The target is a bacterial protein of the nuclear transport factor 2 family, or possibly one domain of it: MEADDLAAVTALVHSYAELLDGGDLDGVTQLFARAVWRSGGHELRTQEQVRRSYAGVVLYDGVPRTKHVITNVTVEVATDRATAAARSYFTVLQALPDLPLQPIIAGRYHDRFARDAGGWYFSEREIIVDLTGDLSRHYPAGAG

The starting binder is a nanobody: EVQLVESGGGLVQAGGSLRLSCVASGIDLYQHLIAWYRQPPGNERDWVATILVGSIHYADSVKGRFTVSRDNAKNTLYLQMNSLEPEDTATYYCWDRFADIWGQGTLVTVSS

The predicted pose of the binder on its target:
């Protein structure tokens, strides 16, 4: 297993947090352009489906005022170096002028990756929500 | 494959109570952000309440009168509606935000 492969896959896991916390929702959609998103037995298979999922994120002057903290990252690269898997924890913190810094959601990502001539890319993300706080200022149901 | 089916609607006198159910198949309700909406006759859908895992939020118009609960073993979401008013007359829907799927709705009529 090449250390370069491990580092590249790990960087993809972390890049999601940076794109989303920076308000780059188009970048998030592109990051998963070739991926299937899974949650609770359901799949999102197109960029449009993923984009619509993020359309509900509330932005404050272009950013969500969150920090996605990714921890407990484990990565396994397949023997043929064509695919990889990762597992991680996520914790999302939020603070606003009238909201003290607090966790709003925590859970796990179970990710899969593939590699081509251009490098590694997400092929699958499963999101497992374990704990919730107050999501109403970040991802409200009534965003329409 | 994925379905949400509401039930429990009906005619009720003002001040009365009613419990709605939303039964899901093809998904794990616990893992998805699920919302109750209602559509009064001739109007647009209004948000009522949202649940995700252990987090529940209500619209101001129903806070204190409506309660959301969930039975994970039955993959069923409930809306307990108390102190009903004629303004609560609407078709009530559950919505899965992740799957972007609506139920067929259940009609609640509150008479004076």
């Amino acid at each position: 297993m090449e250390a370069d492969d491990l580092a590249a896959v790990t960087a993809l896991v972390h890049s999601y947090a940076e794109l989303l916390d920076g308000g780059d929702l188009d970048g998030v959609t592109q990051l998963f352009a070739r991926a299937v998103w899974r949650s609770g037995g359901h799949e999102l298979r197109t960029q449009e489906q993923v984009r619509r999922s993020y359309a509900g994120v509330v932005l404050y002057d272009g950013v969500p005022r969150t920090k996605h903290v990714i921890t407990n990252v484990t990565v396994e690269v397949a023997t043929d170096r064509a695919t990889a898997a990762a597992r991680s924890y996520f914790t999302v913190l939020q603070a606003l002028p009238d909201l003290p810094l607090q966790p709003i959601i925590a859970g796990r990502y179970h990710d899969r990756f593939a590699r081509d001539a251009g490098g590694w890319y997400f092929s699958e993300r499963e999101i497992i929500v374990d704990l919730t706080g107050d999501l109403s200022r970040h991802y409200p149901a009534g965003a329409g | 494959e994925v379905q949400l089916v509401e039930s429990g609607g009906g005619l009720v006198q003002a001040g009365g109570s009613l419990r709605l159910s939303c039964v899901a198949s093809g998904i794990d309700l616990y893992q998805h952000l699920i919302a109750w909406y209602r559509q009064p006759p001739g109007n647009e859908r209004d948000w009522v309440a949202t649940i995700l895992v252990g987090s529940i939020h209500y619209a101001d118009s129903v806070k204190g009168r409506f309660t959301v609960s969930r039975d994970n073993a039955k993959n069923t979401l409930y809306l307990q509606m108390n102190s009903l008013e004629p303004e609560d007359t609407a078709t009530y829907y559950c919505w899965d935000r992740f799957a972007d799927i609506w139920g067929q709705g259940t009609l609640v009529t509150v008479s004076s």

Residues are numbered sequentially along each chain, not by an antibody scheme. At the outset, the nanobody's CDR1 loop lies against target Ser39 to His42 and Ile128 to Val129. CDR2 follows target Val129 to Asp134, while CDR3 reaches the target's Trp37 to Leu44 stretch, helical Arg52 and loop residue Tyr139.

All structures and binding outcomes here come from computation, and none has been measured. Every change is in the nanobody. Each mutant is made from the best design so far, compared with it, and discarded unless it improves on it.

What does Ser55Val/His57Thr do to the starting design?

Result: It is predicted to weaken binding greatly. Ser55 hydrogen-bonds to target Thr132 and the backbone of Gly133, and His57 rests on target Asp134. Valine has no hydroxyl to offer this polar stretch, which may matter, but the mutant has no reliable pose in which to separate the two effects.

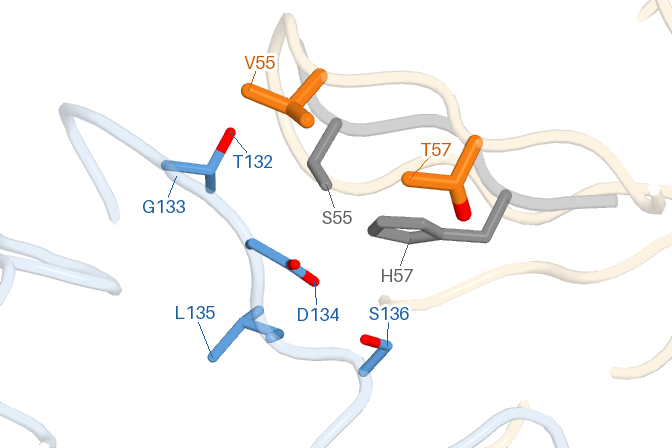
Ser55Val/His57Thr beside target Thr132 to Ser136, with old side chains gray, new ones orange and target residues blue. In every panel, a dashed line is a polar contact in that particular model; the text counts only contacts that most of the models share.

How does Leu33Ile/Phe98Leu/Ile101Arg compare?

Result: Much weaker binding is predicted, with no dependable placement. Leu33 touches target Ala141, and Ile101 has no steady partner. Phe98 covers target Trp37, Arg38, Ser39, His42 and Leu44, a broad patch that leucine probably fills less well than a flat ring.

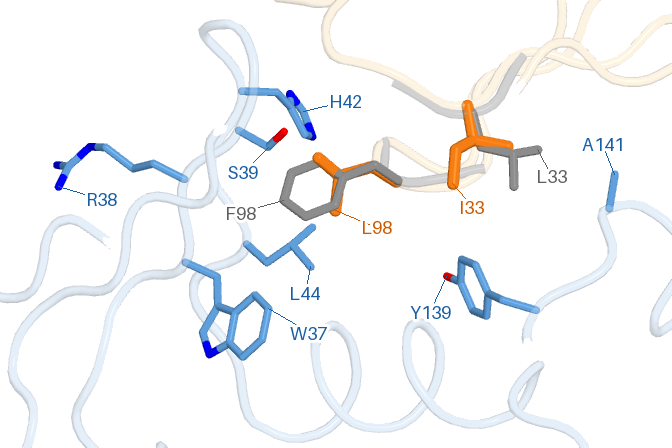
Phe98Leu and Leu33Ile laid onto the earlier design's pose, near target Trp37, His42, Leu44 and Ala141.

What happens with Leu33Met/Phe98Tyr/Ala99Tyr?

Result: The mutant is predicted to bind far more weakly, and its position is uncertain. Tyrosine keeps the ring at 98 but adds a hydroxyl, while a bulky side chain replaces Ala99 against target His42. Crowding is plausible, though methionine in place of Leu33, beside target Ala141, could also contribute.

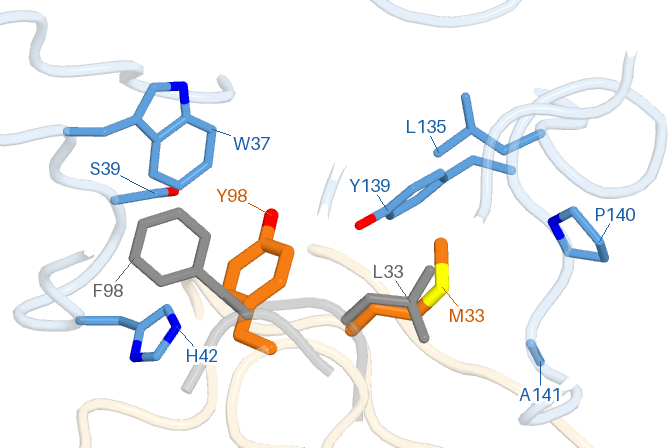
Phe98Tyr and Leu33Met with target Trp37, His42, Tyr139 and Ala141.

What is the effect of Leu33Tyr/Gly54Ser/His57Asn?

Result: It is predicted to strengthen binding, and becomes the best design so far. Where Leu33 only packs on target Ala141, Tyr33 packs on both Tyr139 and Ala141 and hydrogen-bonds to their backbones. Ser54 forms a hydrogen bond with target Thr132, which glycine merely grazes. These gains seem to outweigh two lost contacts, position 57 with target Asp134 and nanobody Trp95 with Ala141.

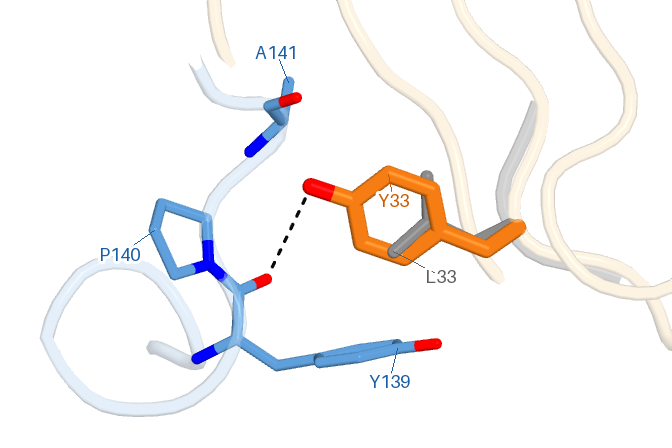
Leu33Tyr beside target Tyr139, Pro140 and Ala141.

How does Tyr30Arg/Ser54Gly/Asn57Glu fare?

Result: Predicted binding weakens sharply, and no trustworthy pose emerges. Neither Tyr30 nor Asn57 has a steady partner, but glycine at 54 removes the hydroxyl that serine offers target Thr132. Glutamate at 57 may also be repelled by nearby target Asp134.

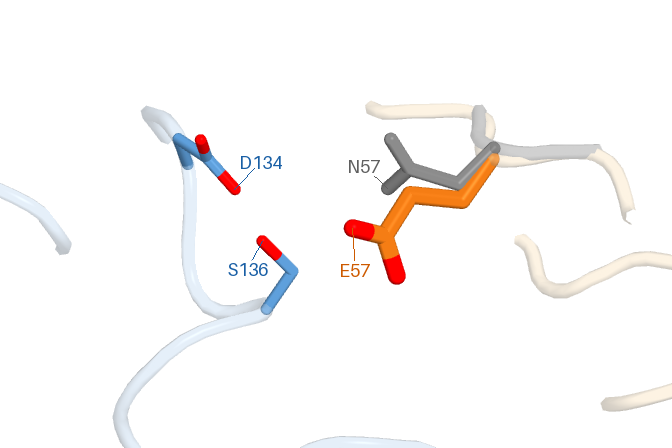
Asn57Glu laid onto the earlier design's pose, near target Asp134 and Ser136.

What follows from Arg97Val/Phe98His?

Result: The pair is predicted to bind much more weakly, without a settled placement. Arg97 lies on target Tyr139 and hydrogen-bonds to it and to the Pro140 backbone; valine is short and cannot make such side-chain bonds. Histidine, smaller and more polar than Phe98, may also suit target Trp37 and Leu44 poorly.

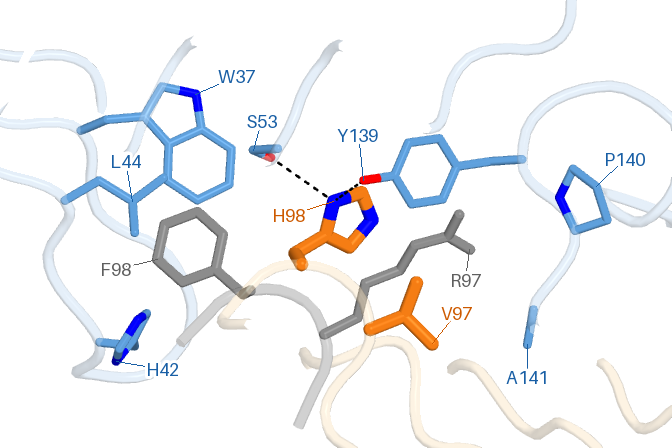
Phe98His and Arg97Val with target Trp37, His42, Leu44 and Tyr139.

What about Asp28Gln/Ala99His?

Result: A large loss of binding is predicted, and the pose is unreliable. Asp28 meets target Gly40 through packing and a backbone-to-backbone hydrogen bond, which glutamine could in principle keep. Histidine may be too large for Ala99's place against target His42, but the contacts do not settle the cause.

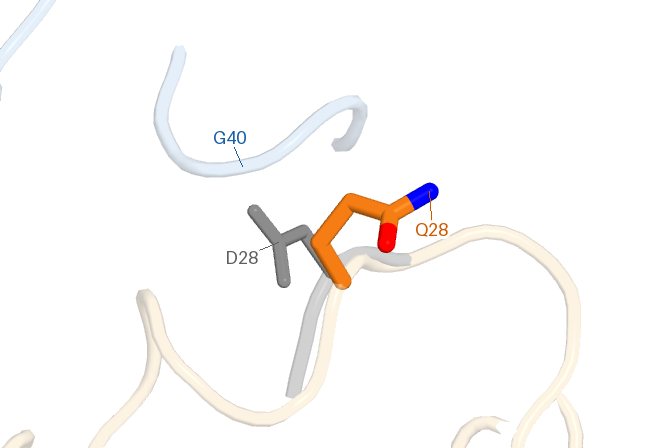
Asp28Gln laid onto the earlier design's pose, beside target Gly40.

How does the design respond to Gln31Asn/Trp95Ile/Arg97Ser?

Result: It is predicted to bind far more weakly, with no convincing arrangement on the target. Gln31 packs on target Gly40 and Ile128 and hydrogen-bonds to the Val129 backbone, which the shorter asparagine may not reach. Serine likewise lacks Arg97's reach toward target Tyr139. Trp95 has no steady contact to lose.

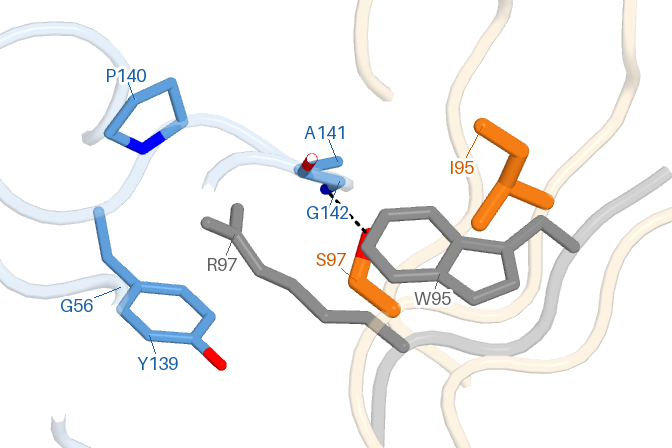
Arg97Ser and Trp95Ile near target Gly56 and Tyr139 to Gly142.

What does Ile27Ser/Arg97Ala do?

Result: These changes are predicted to weaken binding severely and leave the pose in doubt. Ile27 leans on target His42, and Arg97 on target Tyr139. Shrinking both probably strips away packing at two separate parts of the site.

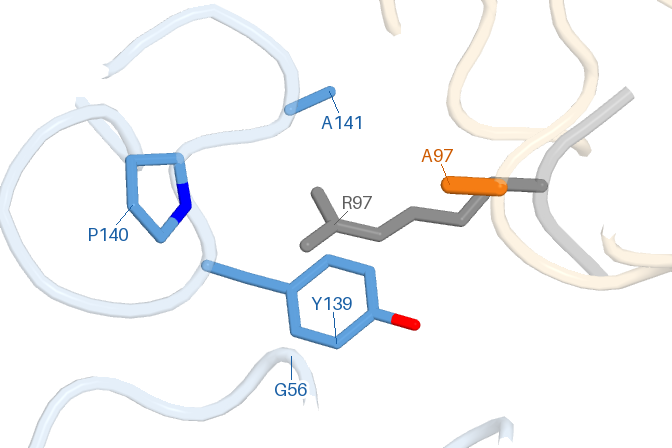
Arg97Ala with target Gly56, Tyr139, Pro140 and Ala141.

How does Gly26Arg/Arg97Leu/Ala99Gln compare?

Result: Binding is predicted to be much weaker, and the mutant cannot be placed with assurance. Leucine offers some bulk but none of Arg97's hydrogen bonds to target Tyr139 and Pro140. The other changes enlarge Gly26, which skims target Gly41, and Ala99, which touches target His42. Any of the three could be responsible.

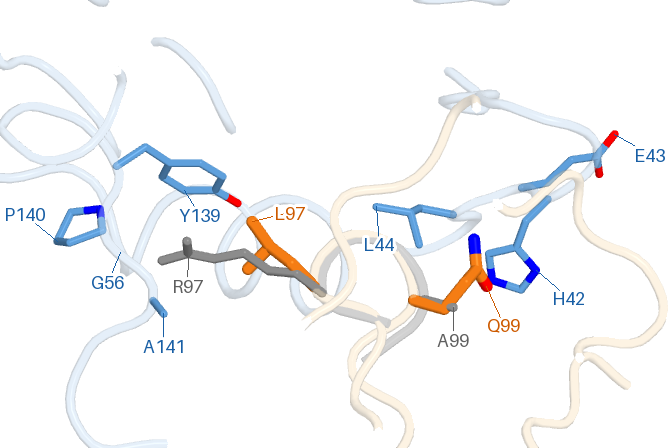
Arg97Leu and Ala99Gln laid onto the earlier design's pose, near target His42, Leu44 and Tyr139.

What happens with Gly26Leu/Ile27Leu?

Result: The mutant is predicted to bind much more weakly. Leu26 only brushes target Gly41, as glycine does. Leu27 gives up isoleucine's packing on target His42 and just grazes Gly40, and nanobody Val2 loses His42 too. Nanobody Ser55 gains packing on target Thr132, apparently too little to make up for uncovering the histidine.

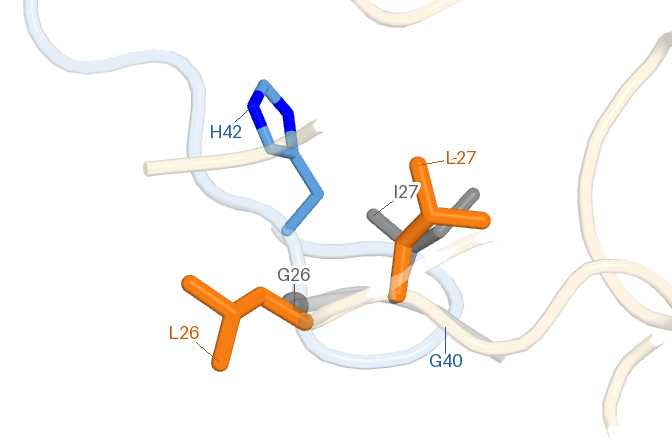
Ile27Leu and Gly26Leu near target Gly40 and His42.

What is the effect of Ser55Thr/Arg97Trp?

Result: Tighter binding is predicted, making this the best design so far. Thr55 keeps serine's bonds, adds another to target Thr132 and packs on Gly133. Trp97 trades arginine's hydrogen bonds with target Tyr139 and Pro140 for packing across Ser53, Gly56 and Tyr139, plus a backbone bond to Arg52. Its broad ring seems well suited to bridging helix and loop.

Elsewhere, nanobody Leu52 gains target Leu135 and Tyr139, and Asp100 adds packing on target Arg52. Nanobody Tyr33 loses its hold on Ala141 and its bond to the Tyr139 backbone.

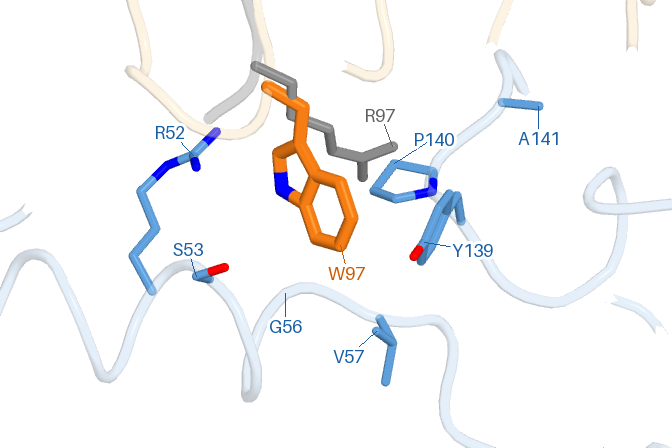
Arg97Trp among target Arg52, Ser53, Gly56 and Tyr139.

How does Asp28Trp/Asn57Thr/Asp100Phe fare?

Result: It is predicted to weaken binding greatly, with no credible pose. Phenylalanine cannot keep Asp100's salt bridge with target Arg52, a likely cost. Tryptophan also puts a large ring where Asp28 sits against target Gly40, whereas Asn57 only skims target Asp134 and Ser136.

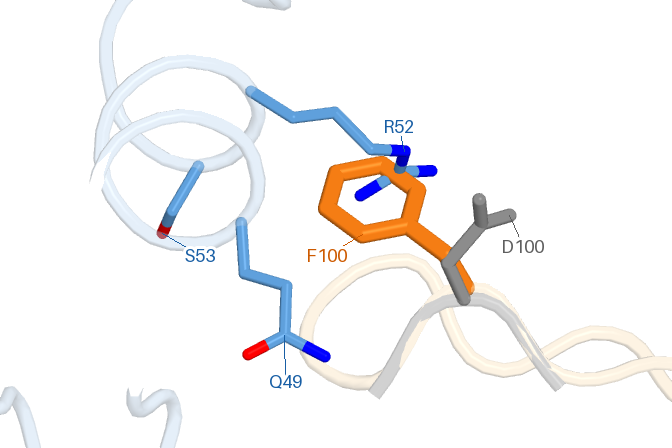
Asp100Phe laid onto the earlier design's pose, near target Gln49, Arg52 and Ser53.

What follows from Asn57Thr/Trp97Arg?

Result: Predicted binding becomes far weaker. Arg97 packs on target Tyr139 and Ala141 and bonds to the Pro140 backbone, but lacks tryptophan's contacts with the helix at Arg52, Ser53 and Gly56. Nanobody His32 gains contacts with target Gly40 and His42, while Val2, Tyr33 and Trp47 each lose one. Leaving the helix is the likelier cause, although Thr57, which has no steady partner, cannot be excluded.

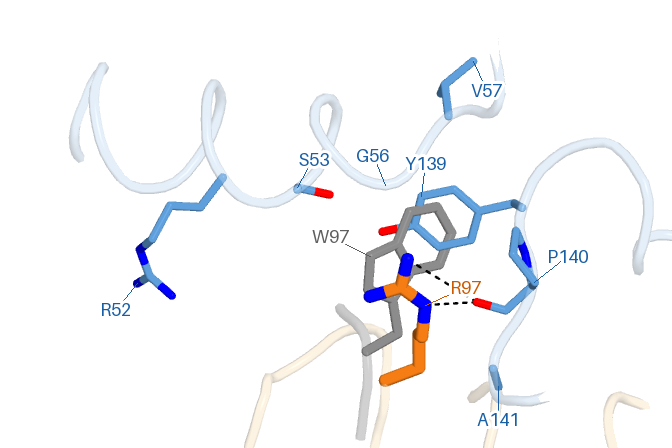
Trp97Arg with target Arg52, Ser53, Gly56 and Tyr139 to Ala141.

What about Tyr33Leu/Thr55Tyr?

Result: The mutant is predicted to bind more tightly and takes over as the best design so far. Tyr55 gives up threonine's contacts with target Gly133 and one bond to Thr132, but keeps the backbone bond to Thr132. It also packs along Thr132, Asp134 and Leu135 and hydrogen-bonds to the Ser136 backbone. This wider coverage probably drives the gain, since Leu33 keeps target Tyr139 but loses the bond to Pro140, and nanobody Leu52 slips off Tyr139.

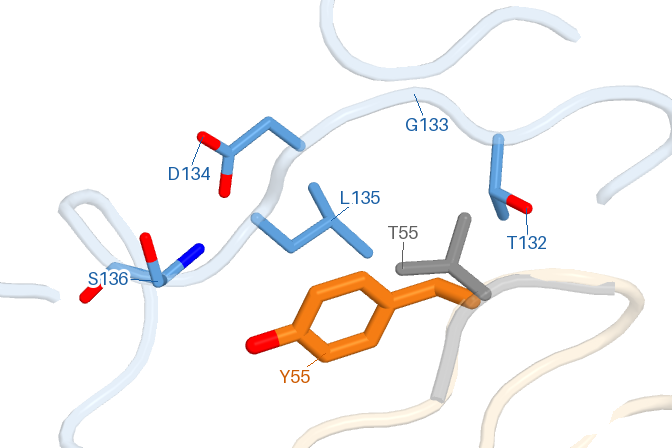
Thr55Tyr alongside target Thr132 to Ser136.

What does Gly26His/Trp95Ala/Trp97Ser do?

Result: It is predicted to weaken binding markedly, leaving no dependable placement. Gly26 and Trp95 only graze target Gly41 and Arg52, respectively. Trp97, however, covers target Gly56, Tyr139 and Pro140, so serine there probably leaves a gap. Removing Trp95 might also disturb the nanobody's own packing.

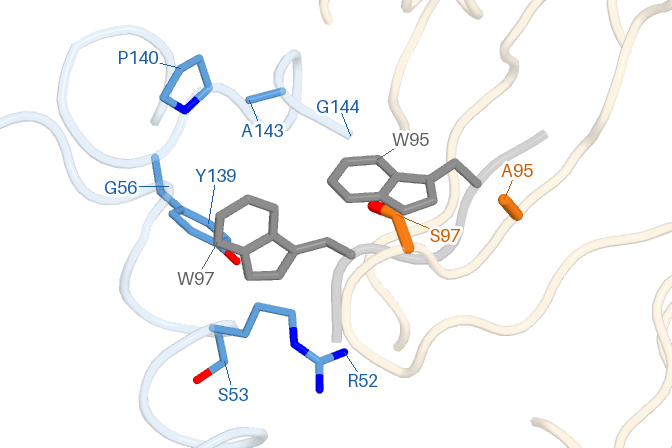
Trp97Ser and Trp95Ala near target Arg52, Gly56, Tyr139 and Pro140.

How does Gln31Ser/His32Thr compare?

Result: Weaker binding is predicted. Ser31 only brushes target Ser39 and Gly40, losing glutamine's reach to Ile128 and Val129. Thr32 shifts from target Ser39 to Gly40 and His42. Nanobody Asp96 gains target His42 and Phe98 gains Ser53, but Val2, Leu52 and Phe98 lose target His42, Val129 and Arg38, respectively. The shorter side chains appear to cost more than the rearrangement recovers.

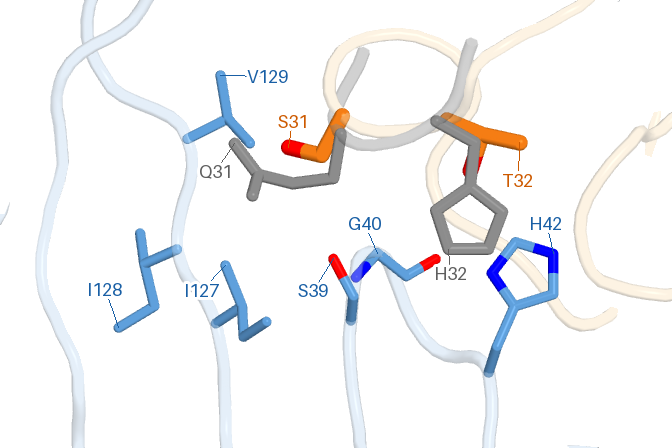
Gln31Ser and His32Thr near target Ser39, Gly40, His42, Ile128 and Val129.

The best design overall carries Gly54Ser/Ser55Tyr/His57Asn/Arg97Trp, with position 33 back at leucine. It has a confidently modelled interface and is predicted to bind far more tightly than the start.

Its sequence is: EVQLVESGGGLVQAGGSLRLSCVASGIDLYQHLIAWYRQPPGNERDWVATILVSYINYADSVKGRFTVSRDNAKNTLYLQMNSLEPEDTATYYCWDWFADIWGQGTLVTVSS

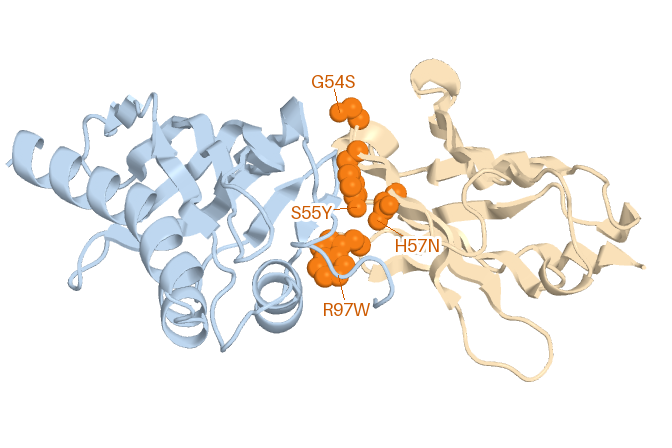
The final complex, with the target pale blue, the nanobody pale orange and side chains that differ from the start as orange spheres.

What does this target want from a binder? Because every mutant combines changes, the preferences are inferences. In CDR3, the predictions favor tryptophan at 97 between the target's helix and Tyr139, phenylalanine at 98 over the patch around Trp37 and Leu44, a small residue at 99 against His42, and aspartate at 100 opposite Arg52.

In CDR2, they favor hydroxyl-bearing residues along target Thr132 to Ser136: serine at 54 and, best of those tried, tyrosine at 55. In CDR1, they favor keeping Ile27 on target His42, Asp28 on Gly40, the long Gln31 reaching Val129, and His32 on Ser39. Position 33 accommodates leucine or tyrosine.

The predictions argue against small or aliphatic residues at 97, replacing Phe98, enlarging Gly26 or Ala99, shortening Gln31, or giving up the charge at 100.